Biochemist: Which surface of the target, a bacterial WbqC-like protein, does this minibinder cover?

The target is: MILTILTPQFAPNLYDLASMLKADRIIFTDVEKWSRKGRTHRAEIRNEEDSQWINLPVVSEDRKKAIKDVRLDHDQQWLDPFWNAILHNYRNATYFDHFEDELYHDIQQAFEFEYLMEFNLYFFERLLRYMEIDIKYKLASKVSGYSTFPDETKKKLSAEVLYLEHQSKNYQRQTKQAQVALEKHPAYDQAYPGFVSGCSVLDLLLNKGVESFRILEKL

The starting binder is: MTLEELTDIHEAYNRRFERKFKKNIRRLKNGEPGAIEAMERYIKVHDAAIKHLENLLKEYLRQVAAQ

Computed backbone of the complex, before any changes:
Amino acid sequence: MILTILTPQFAPNLYDLASMLKADRIIFTDVEKWSRKGRTHRAEIRNEEDSQWINLPVVSEDRKKAIKDVRLDHDQQWLDPFWNAILHNYRNATYFDHFEDELYHDIQQAFEFEYLMEFNLYFFERLLRYMEIDIKYKLASKVSGYSTFPDETKKKLSAEVLYLEHQSKNYQRQTKQAQVALEKHPAYDQAYPGFVSGCSVLDLLLNKGVESFRILEKL
Amino acid sequence: MTLEELTDIHEAYNRRFERKFKKNIRRLKNGEPGAIEAMERYIKVHDAAIKHLENLLKEYLRQVAAQ
């Protein structure tokens, strides 16, 4: 049994998507403490020279709470600069026009959610639909035997393989048993010359669209 | 994949293509900058999507024939 434990990320990258595609069981850590250095409120997208973060604002008072209890800050005017970063960097990507209107609508749905995690899960399901893949997960709050110590969860669930969130210093320091799901990031054509690994699955979707499966099968 | 899932995918692509075709034609009529490039991308994506939908249908038919 292969077990993957991740935070409930906004628009995950391909390293974490790879761990989910290989897993028999996936746990999203809704009960873990939110971190400003994590990827629940931000994702990397390609820009001309490298990559840049796009951010969802969170309520400042919630920054020390469990991820499931962190609220989106609807008082900030974040939508226009957020969307403009996507538009600027992807307007000429092969599949941008195809997904543009639906993607914009999906991002606007953030205003229908009080909580960051609920929007993240909604948006993740939309991304899975565009990618035409099926990934099932459980929230840690609903998993008997979940522990904040990943090696204990691996033991209690009788997992042979454990994958954790890519480049998460807080989680990787607490394990001696986690393995790496994706060692070599597959390259694909991006909107700019060269290749930058570690971008959100949005980058794959907007550049490869229906051909994304050719990259996904390399994960 | 169920027949219902296949139908939903096909309908989603049809809605996107109808809307984008109408928009791209309007841009060409108006002489907007980038309208030719946008239509060229539309053609490329349309070709890839039709092939993709055909492959999904063929796979579904193979699965039904094997039952």

Structural biologist: Two binder helices lie across a largely acidic patch of helix and loop, including target Thr94 to Glu102, Glu132 and Val210. Every structure and shift in binding we discuss is computed, not measured.

Biochemist: Binder Arg16, in the first helix, touches target His98 and Phe99, hydrogen-bonds to His98 and pairs with Glu102. How does Arg16Leu change affinity?

Structural biologist: Probably lowers it. The mutant has no reliable placement, perhaps because leucine cannot replace those polar contacts. The start remains the incumbent, our best so far.

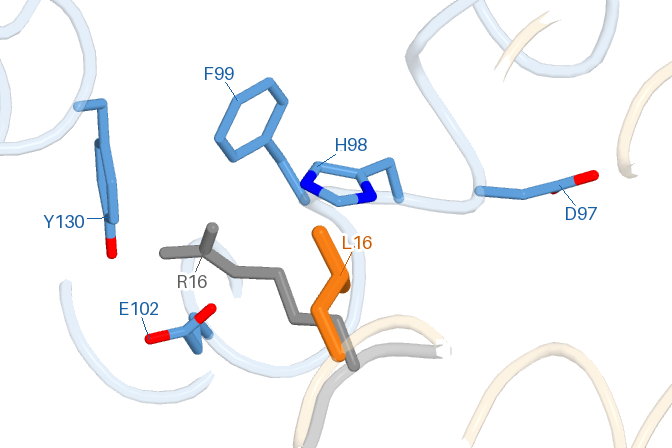
Arg16Leu overlaid on the incumbent's pose near target His98, Phe99 and Glu102, with the old side chain gray, the new orange and target residues blue. The close-ups each come from a single predicted structure, whose polar contacts are dashed; the text counts only contacts that most of the models share.

Biochemist: Binder Ala49, in the second helix, grazes target Val210. Tell me what Ala49Val does to affinity.

Structural biologist: Leaves it about unchanged, by prediction. Valine rests against Val210, apparently without enough benefit here, so the incumbent stays.

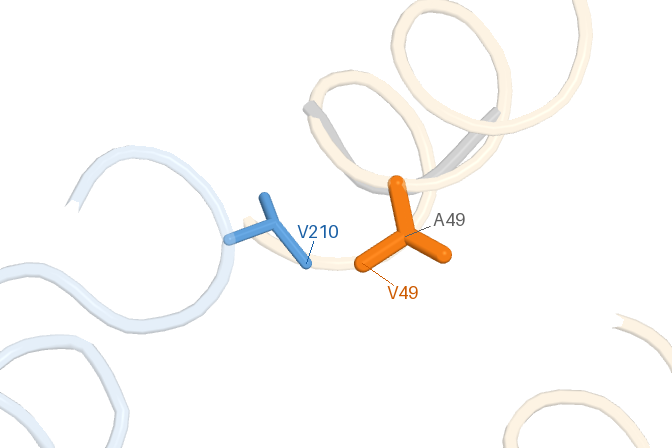
Ala49Val beside target Val210.

Biochemist: Farther along, binder Leu56 just brushes target Glu132. Does Leu56Tyr improve binding, or is it a liability?

Structural biologist: It's a serious predicted liability, with no dependable pose. So slight an original contact doesn't explain the loss.

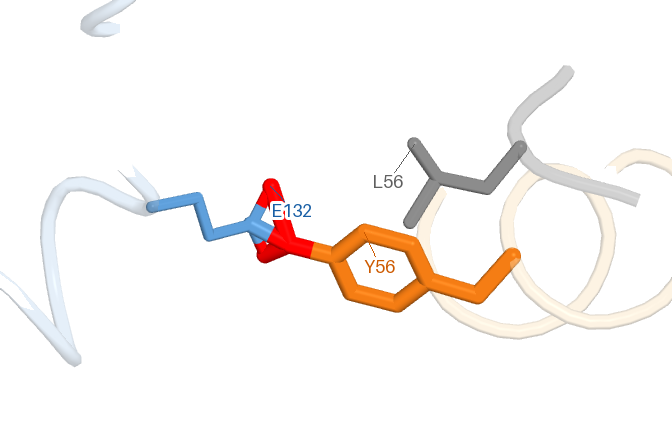
Leu56Tyr beside target Glu132.

Biochemist: Binder Asn24, in the first helix, has no consistent target contact. Should I expect Asn24Gln to boost binding?

Structural biologist: No, expect a steep decline. One extra methylene leaves the docking uncertain, and the contacts don't reveal why.

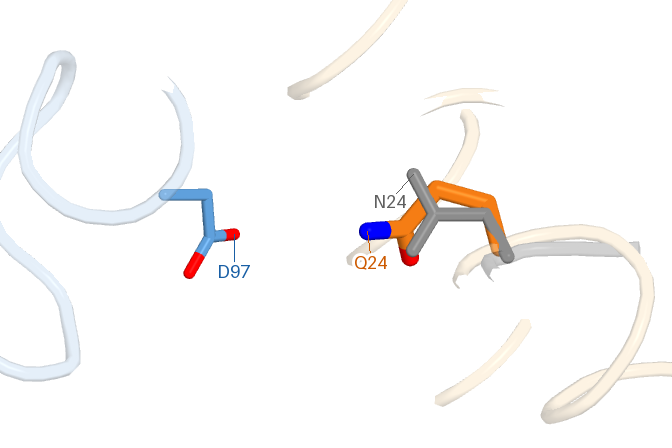
Asn24Gln overlaid on the incumbent's pose near target Asp97.

Biochemist: Binder Tyr13, in the first helix, leans on target His98 and Val210 and hydrogen-bonds to Glu132. Does Tyr13His sacrifice binding strength?

Structural biologist: No, predicted strength improves greatly. Histidine hydrogen-bonds to both His98 and Glu132, while binder Ala49 settles against Val210. A compact ring with two nitrogens seems well suited to bridging those polar partners. This mutant becomes the incumbent.

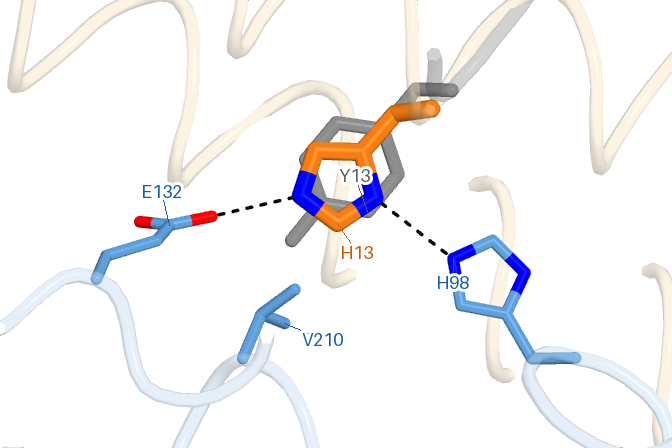
Tyr13His among target His98, Glu132 and Val210.

Biochemist: Binder His13 makes that bridge, Phe17 contacts target His98, and binder Lys44 skims target Thr94. How do His13Glu, Phe17Leu and Lys44Glu together change affinity?

Structural biologist: Probably lower it sharply. The binder docks differently: Glu13 grazes target Leu87 and Arg91, Leu17 has no lasting partner, and Glu44 meets target Tyr104. The acidic patch may repel the added negative charge, but no single change can be blamed.

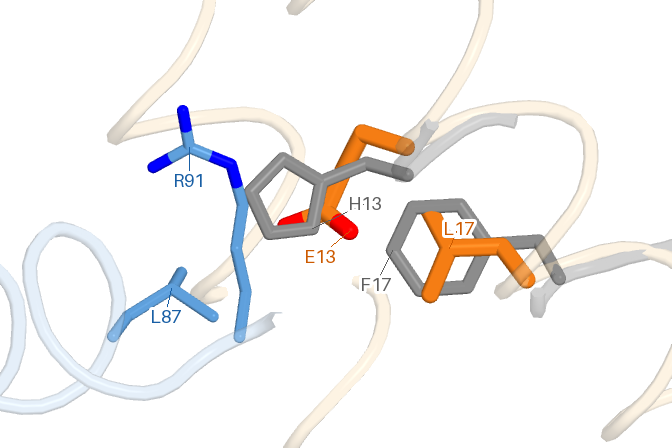
His13Glu and Phe17Leu with target Leu87 and Arg91, the incumbent overlaid on the new pose.

Biochemist: Binder Val45, in the second helix, nestles against target Thr94, Tyr95 and His98. Tell me what Val45Tyr does to affinity.

Structural biologist: Lowers it greatly in the predictions, and no convincing pose emerges. The niche probably fits a small nonpolar side chain too closely to admit tyrosine.

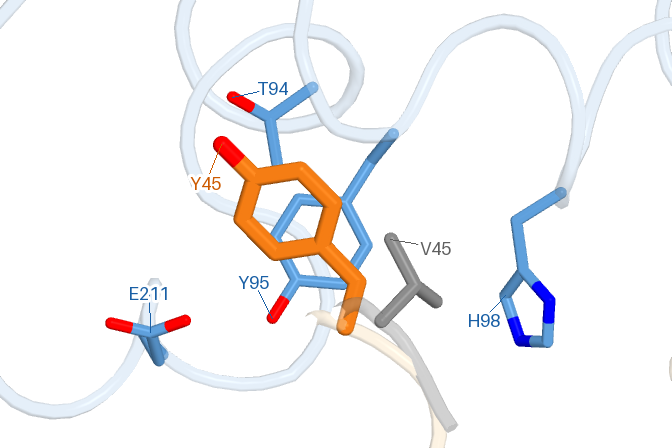
Val45Tyr overlaid on the incumbent's pose near target Thr94, Tyr95 and His98.

Biochemist: Binder Arg16 now lies against target His98, Phe99 and Tyr130, still paired with Glu102. Does Arg16Pro improve binding, or is it a liability?

Structural biologist: It's a major liability, as modelled. Proline keeps only the His98 contact. Binder His13 also loses its bond to His98, and Ala49 its packing against target Val210. Besides removing the salt bridge, proline probably distorts the helix.

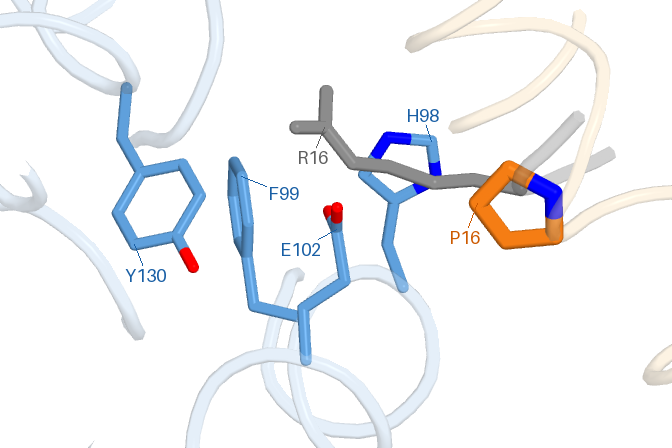
Arg16Pro with target His98, Phe99, Glu102 and Tyr130.

Biochemist: Binder Ala48, in the second helix, only just reaches target Tyr95, Val210 and Glu211. Should I expect Ala48Val to boost binding?

Structural biologist: No, expect essentially no change. Valine contacts Glu211, but a little nonpolar surface against a charged residue may be worth little. The incumbent keeps alanine.

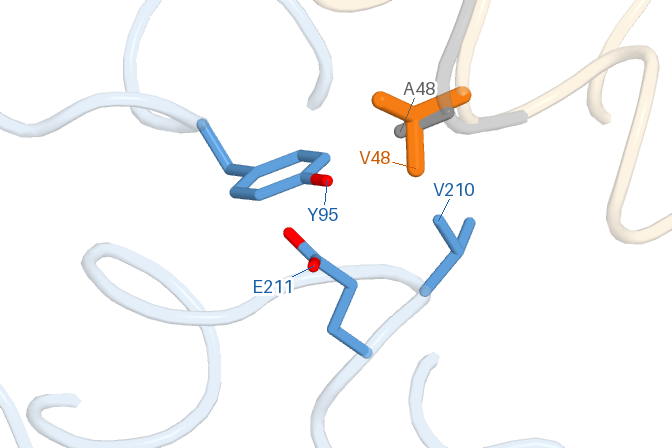
Ala48Val near target Tyr95, Val210 and Glu211.

Biochemist: Binder Ala49 sits against target Val210. Does Ala49Lys sacrifice binding strength?

Structural biologist: Yes, much of the predicted strength is sacrificed, and the placement becomes unreliable. A long, charged side chain presumably suits this nonpolar contact poorly.

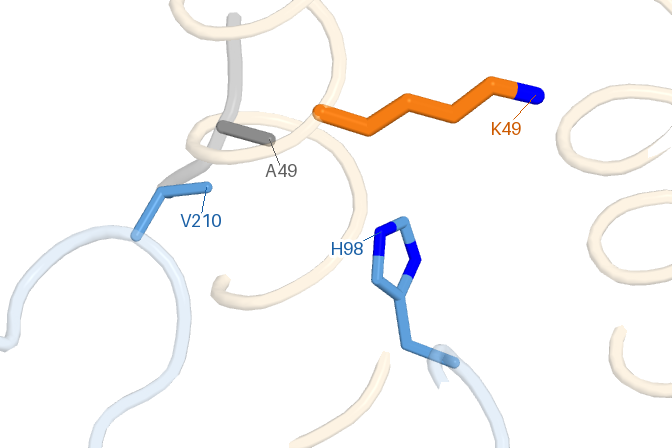
Ala49Lys near target His98 and Val210.

Biochemist: Binder Lys44, in the second helix, skims target Thr94. How does Lys44Leu change affinity?

Structural biologist: Probably leaves it unchanged. Leucine touches Thr94 just as lightly, suggesting that neither side chain contributes much. Lysine stays.

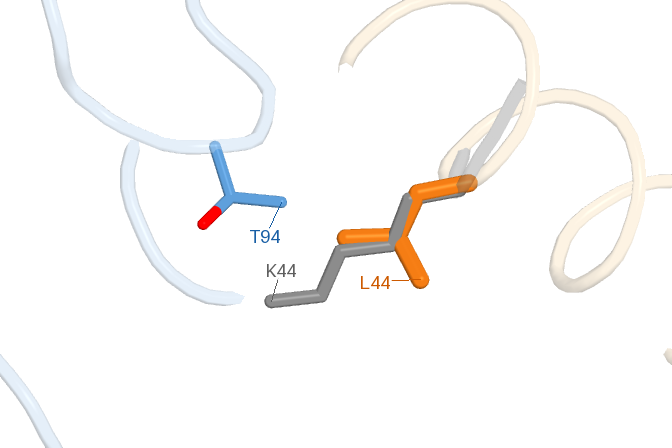
Lys44Leu beside target Thr94.

Biochemist: Back to binder Arg16, with its three target rings and its salt bridge to Glu102. Tell me what Arg16Tyr does to affinity.

Structural biologist: Lowers computed affinity substantially. In a different pose, tyrosine hydrogen-bonds to the backbone of target His98 and contacts His98, Phe99 and Val210. Aromatic packing apparently cannot stand in for arginine's charged tip.

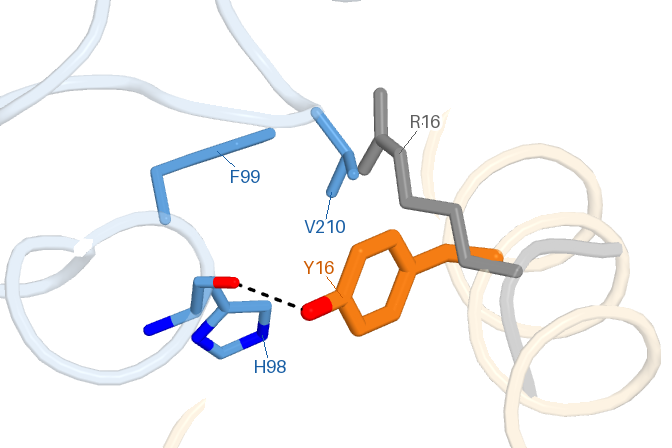
Arg16Tyr with target His98, Phe99 and Val210, the incumbent overlaid on the new pose.

Biochemist: Binder His13 bridges target His98 and Glu132, and Phe17 contacts His98. Binder His52, in the second helix, hydrogen-bonds to Glu132 and touches Val210. Does combining His13Tyr, Phe17His and His52Phe improve binding, or is it a liability?

Structural biologist: It's expected to be a severe liability. The binder slides, putting Phe52 against target Val210, Glu211, Phe213 and Arg214. Tyr13 contacts His98 and Val210, while His17 hardly reaches His98. Both hydrogen bonds to Glu132 disappear, as do salt bridges from binder Arg19 and Lys20. Those losses probably outweigh the new packing, though the three changes can't be separated.

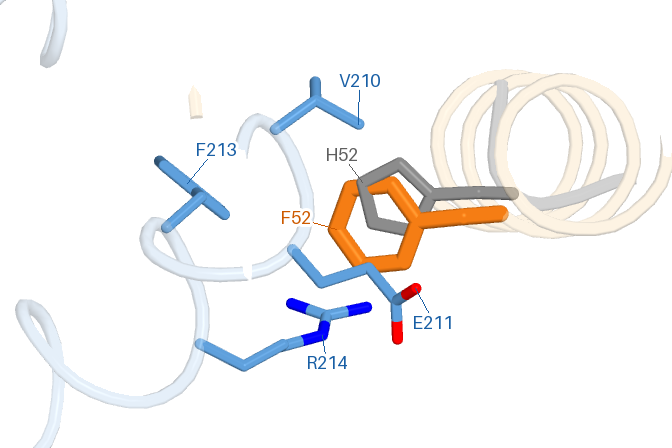
His52Phe with target Val210, Glu211, Phe213 and Arg214, the incumbent overlaid on the new pose.

Biochemist: Binder Arg16 pairs with target Glu102 alongside those three rings, and lysine is also positive. Should I expect Arg16Lys to boost binding?

Structural biologist: No, expect a large decline. Lysine keeps the salt bridge and hydrogen-bonds to target His98, but loses Phe99 and Tyr130. Binder His13 loses both hydrogen bonds, and Ile9 leaves target Glu132. Charge alone seems insufficient: arginine's reach and flat guanidinium group may keep the neighboring contacts aligned.

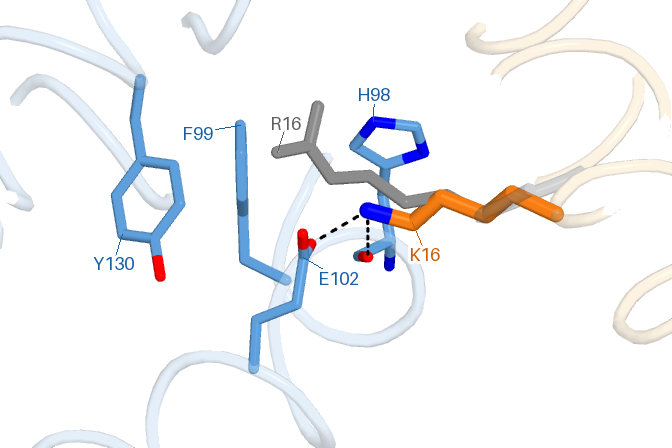
Arg16Lys with target His98, Phe99, Glu102 and Tyr130.

Biochemist: In this incumbent, binder Ala49 already rests on target Val210. Does Ala49Val sacrifice binding strength here?

Structural biologist: No, modelled strength improves markedly, making this the incumbent. Valine reaches both target His98 and Val210, although binder Arg19 loses its salt bridge to target Asp101. The same change is neutral alongside Tyr13, so the smaller His13 plausibly lets valine fit more snugly.

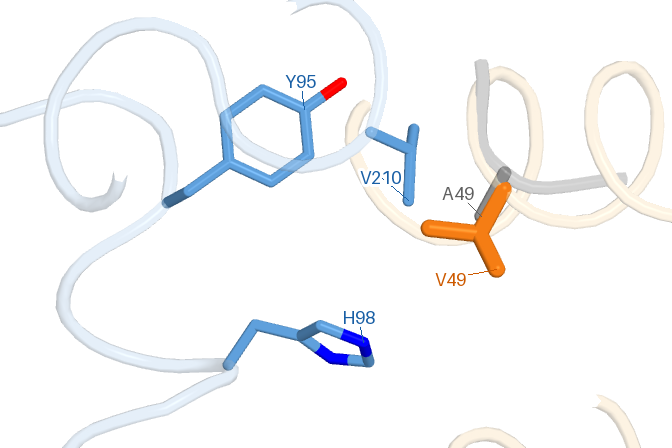
Ala49Val among target Tyr95, His98 and Val210.

Biochemist: Binder Val45 still sits among target Thr94, Tyr95 and His98. How does Val45Gln change affinity?

Structural biologist: Probably lowers it a great deal. Glutamine trades that packing for a hydrogen bond to the Thr94 backbone, and binder Lys20 loses its salt bridge to target Glu100. As with tyrosine, the loss of a compact nonpolar fit seems responsible.

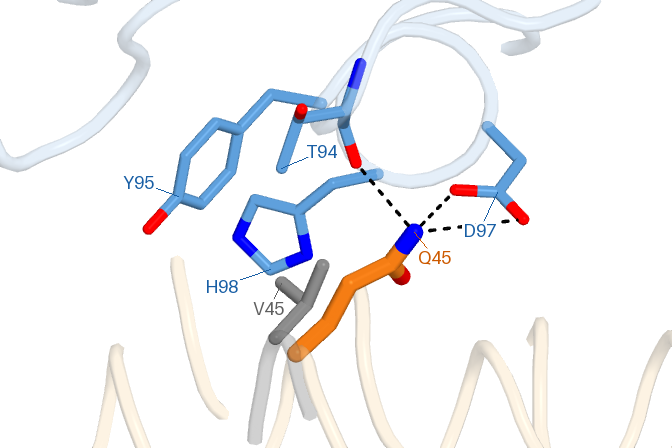
Val45Gln near target Thr94, Tyr95, Asp97 and His98.

Biochemist: In the first helix, binder Lys20 hydrogen-bonds to the backbone of target Asp97 and pairs with Glu100, while Lys23 brushes target Asp101. Binder Ala48 grazes target Tyr95, Val210 and Glu211. Tell me what Lys20Ala, Lys23Met and Ala48Leu together do to affinity.

Structural biologist: They're predicted to raise it, and this mutant becomes the incumbent. Ala20 scarcely meets Asp97, Met23 has no stable partner, and Leu48 rests against Glu211. Binder Arg27 gains a salt bridge to Asp97, and Arg41 a contact with target Asn92. These gains may offset losing Lys20's bonds and Arg16's contact with Tyr130, and bringing binder Glu5 near the like-charged target Asp134. No one change can take the credit.

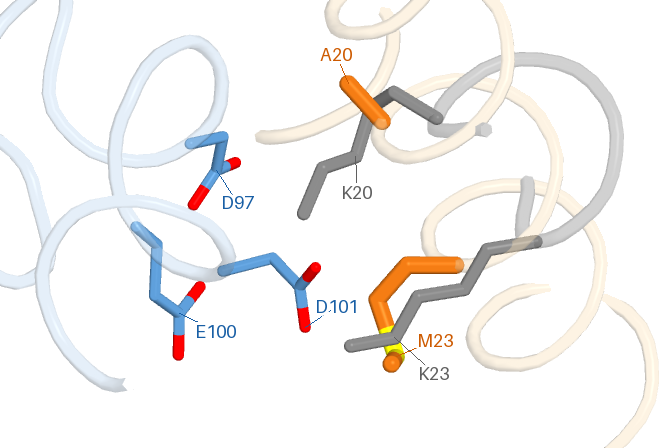
Lys20Ala and Lys23Met near target Asp97, Glu100 and Asp101.

Biochemist: Binder Arg16 now contacts target His98, Phe99 and Glu102, close to the target's positive Arg126. Does Arg16His improve binding, or is it a liability?

Structural biologist: It's a heavy liability by prediction, with no trustworthy pose. Histidine is shorter and mostly uncharged, so it probably cannot span the rings and pair with Glu102.

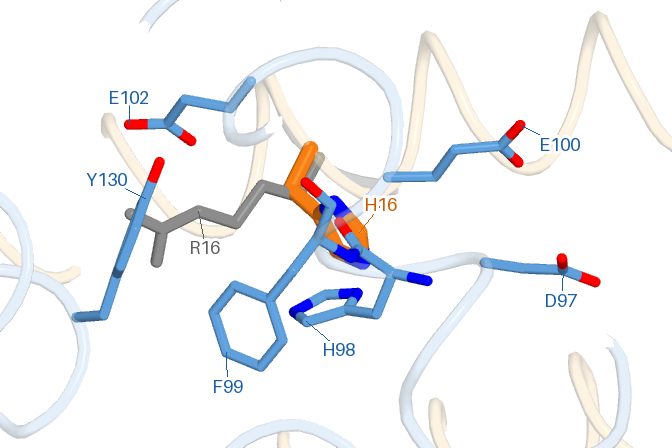
Arg16His overlaid on the incumbent's pose near target His98, Phe99 and Glu102.

Biochemist: Which design comes out best overall?

Structural biologist: The one carrying Tyr13His, Lys20Ala, Lys23Met, Ala48Leu and Ala49Val. Its predicted binding is far better than the start's, and its interface is modelled with confidence.

Its sequence is: MTLEELTDIHEAHNRRFERAFKMNIRRLKNGEPGAIEAMERYIKVHDLVIKHLENLLKEYLRQVAAQ

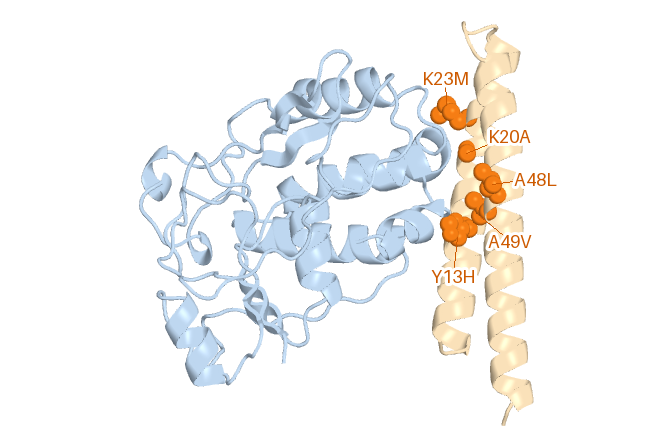
The whole final complex, with the target pale blue, the binder pale orange and side chains that differ from the start as orange spheres.

Biochemist: So what does this target want from a binder?

Structural biologist: The predictions favor a close fit around target His98, Glu132 and Val210. On the binder, that means histidine at 13 to bridge His98 and Glu132, and arginine at 16 to combine ring packing with a salt bridge to target Glu102. Compact, nonpolar valines suit 45 and 49, the latter helping once His13 is present. Binder Phe17 and His52 complete that core, though neither is varied alone, while Arg27 and Arg41 pair with target Asp97. Binder positions 44 and 48 are more forgiving and accept leucine.

The predictions disfavor replacing binder Arg16, even with lysine, and putting bulky or polar side chains at 45 or lysine at 49. Both combinations that remove His13 fare badly. So do Asn24Gln and Leu56Tyr, so a position with little target contact isn't necessarily free to change.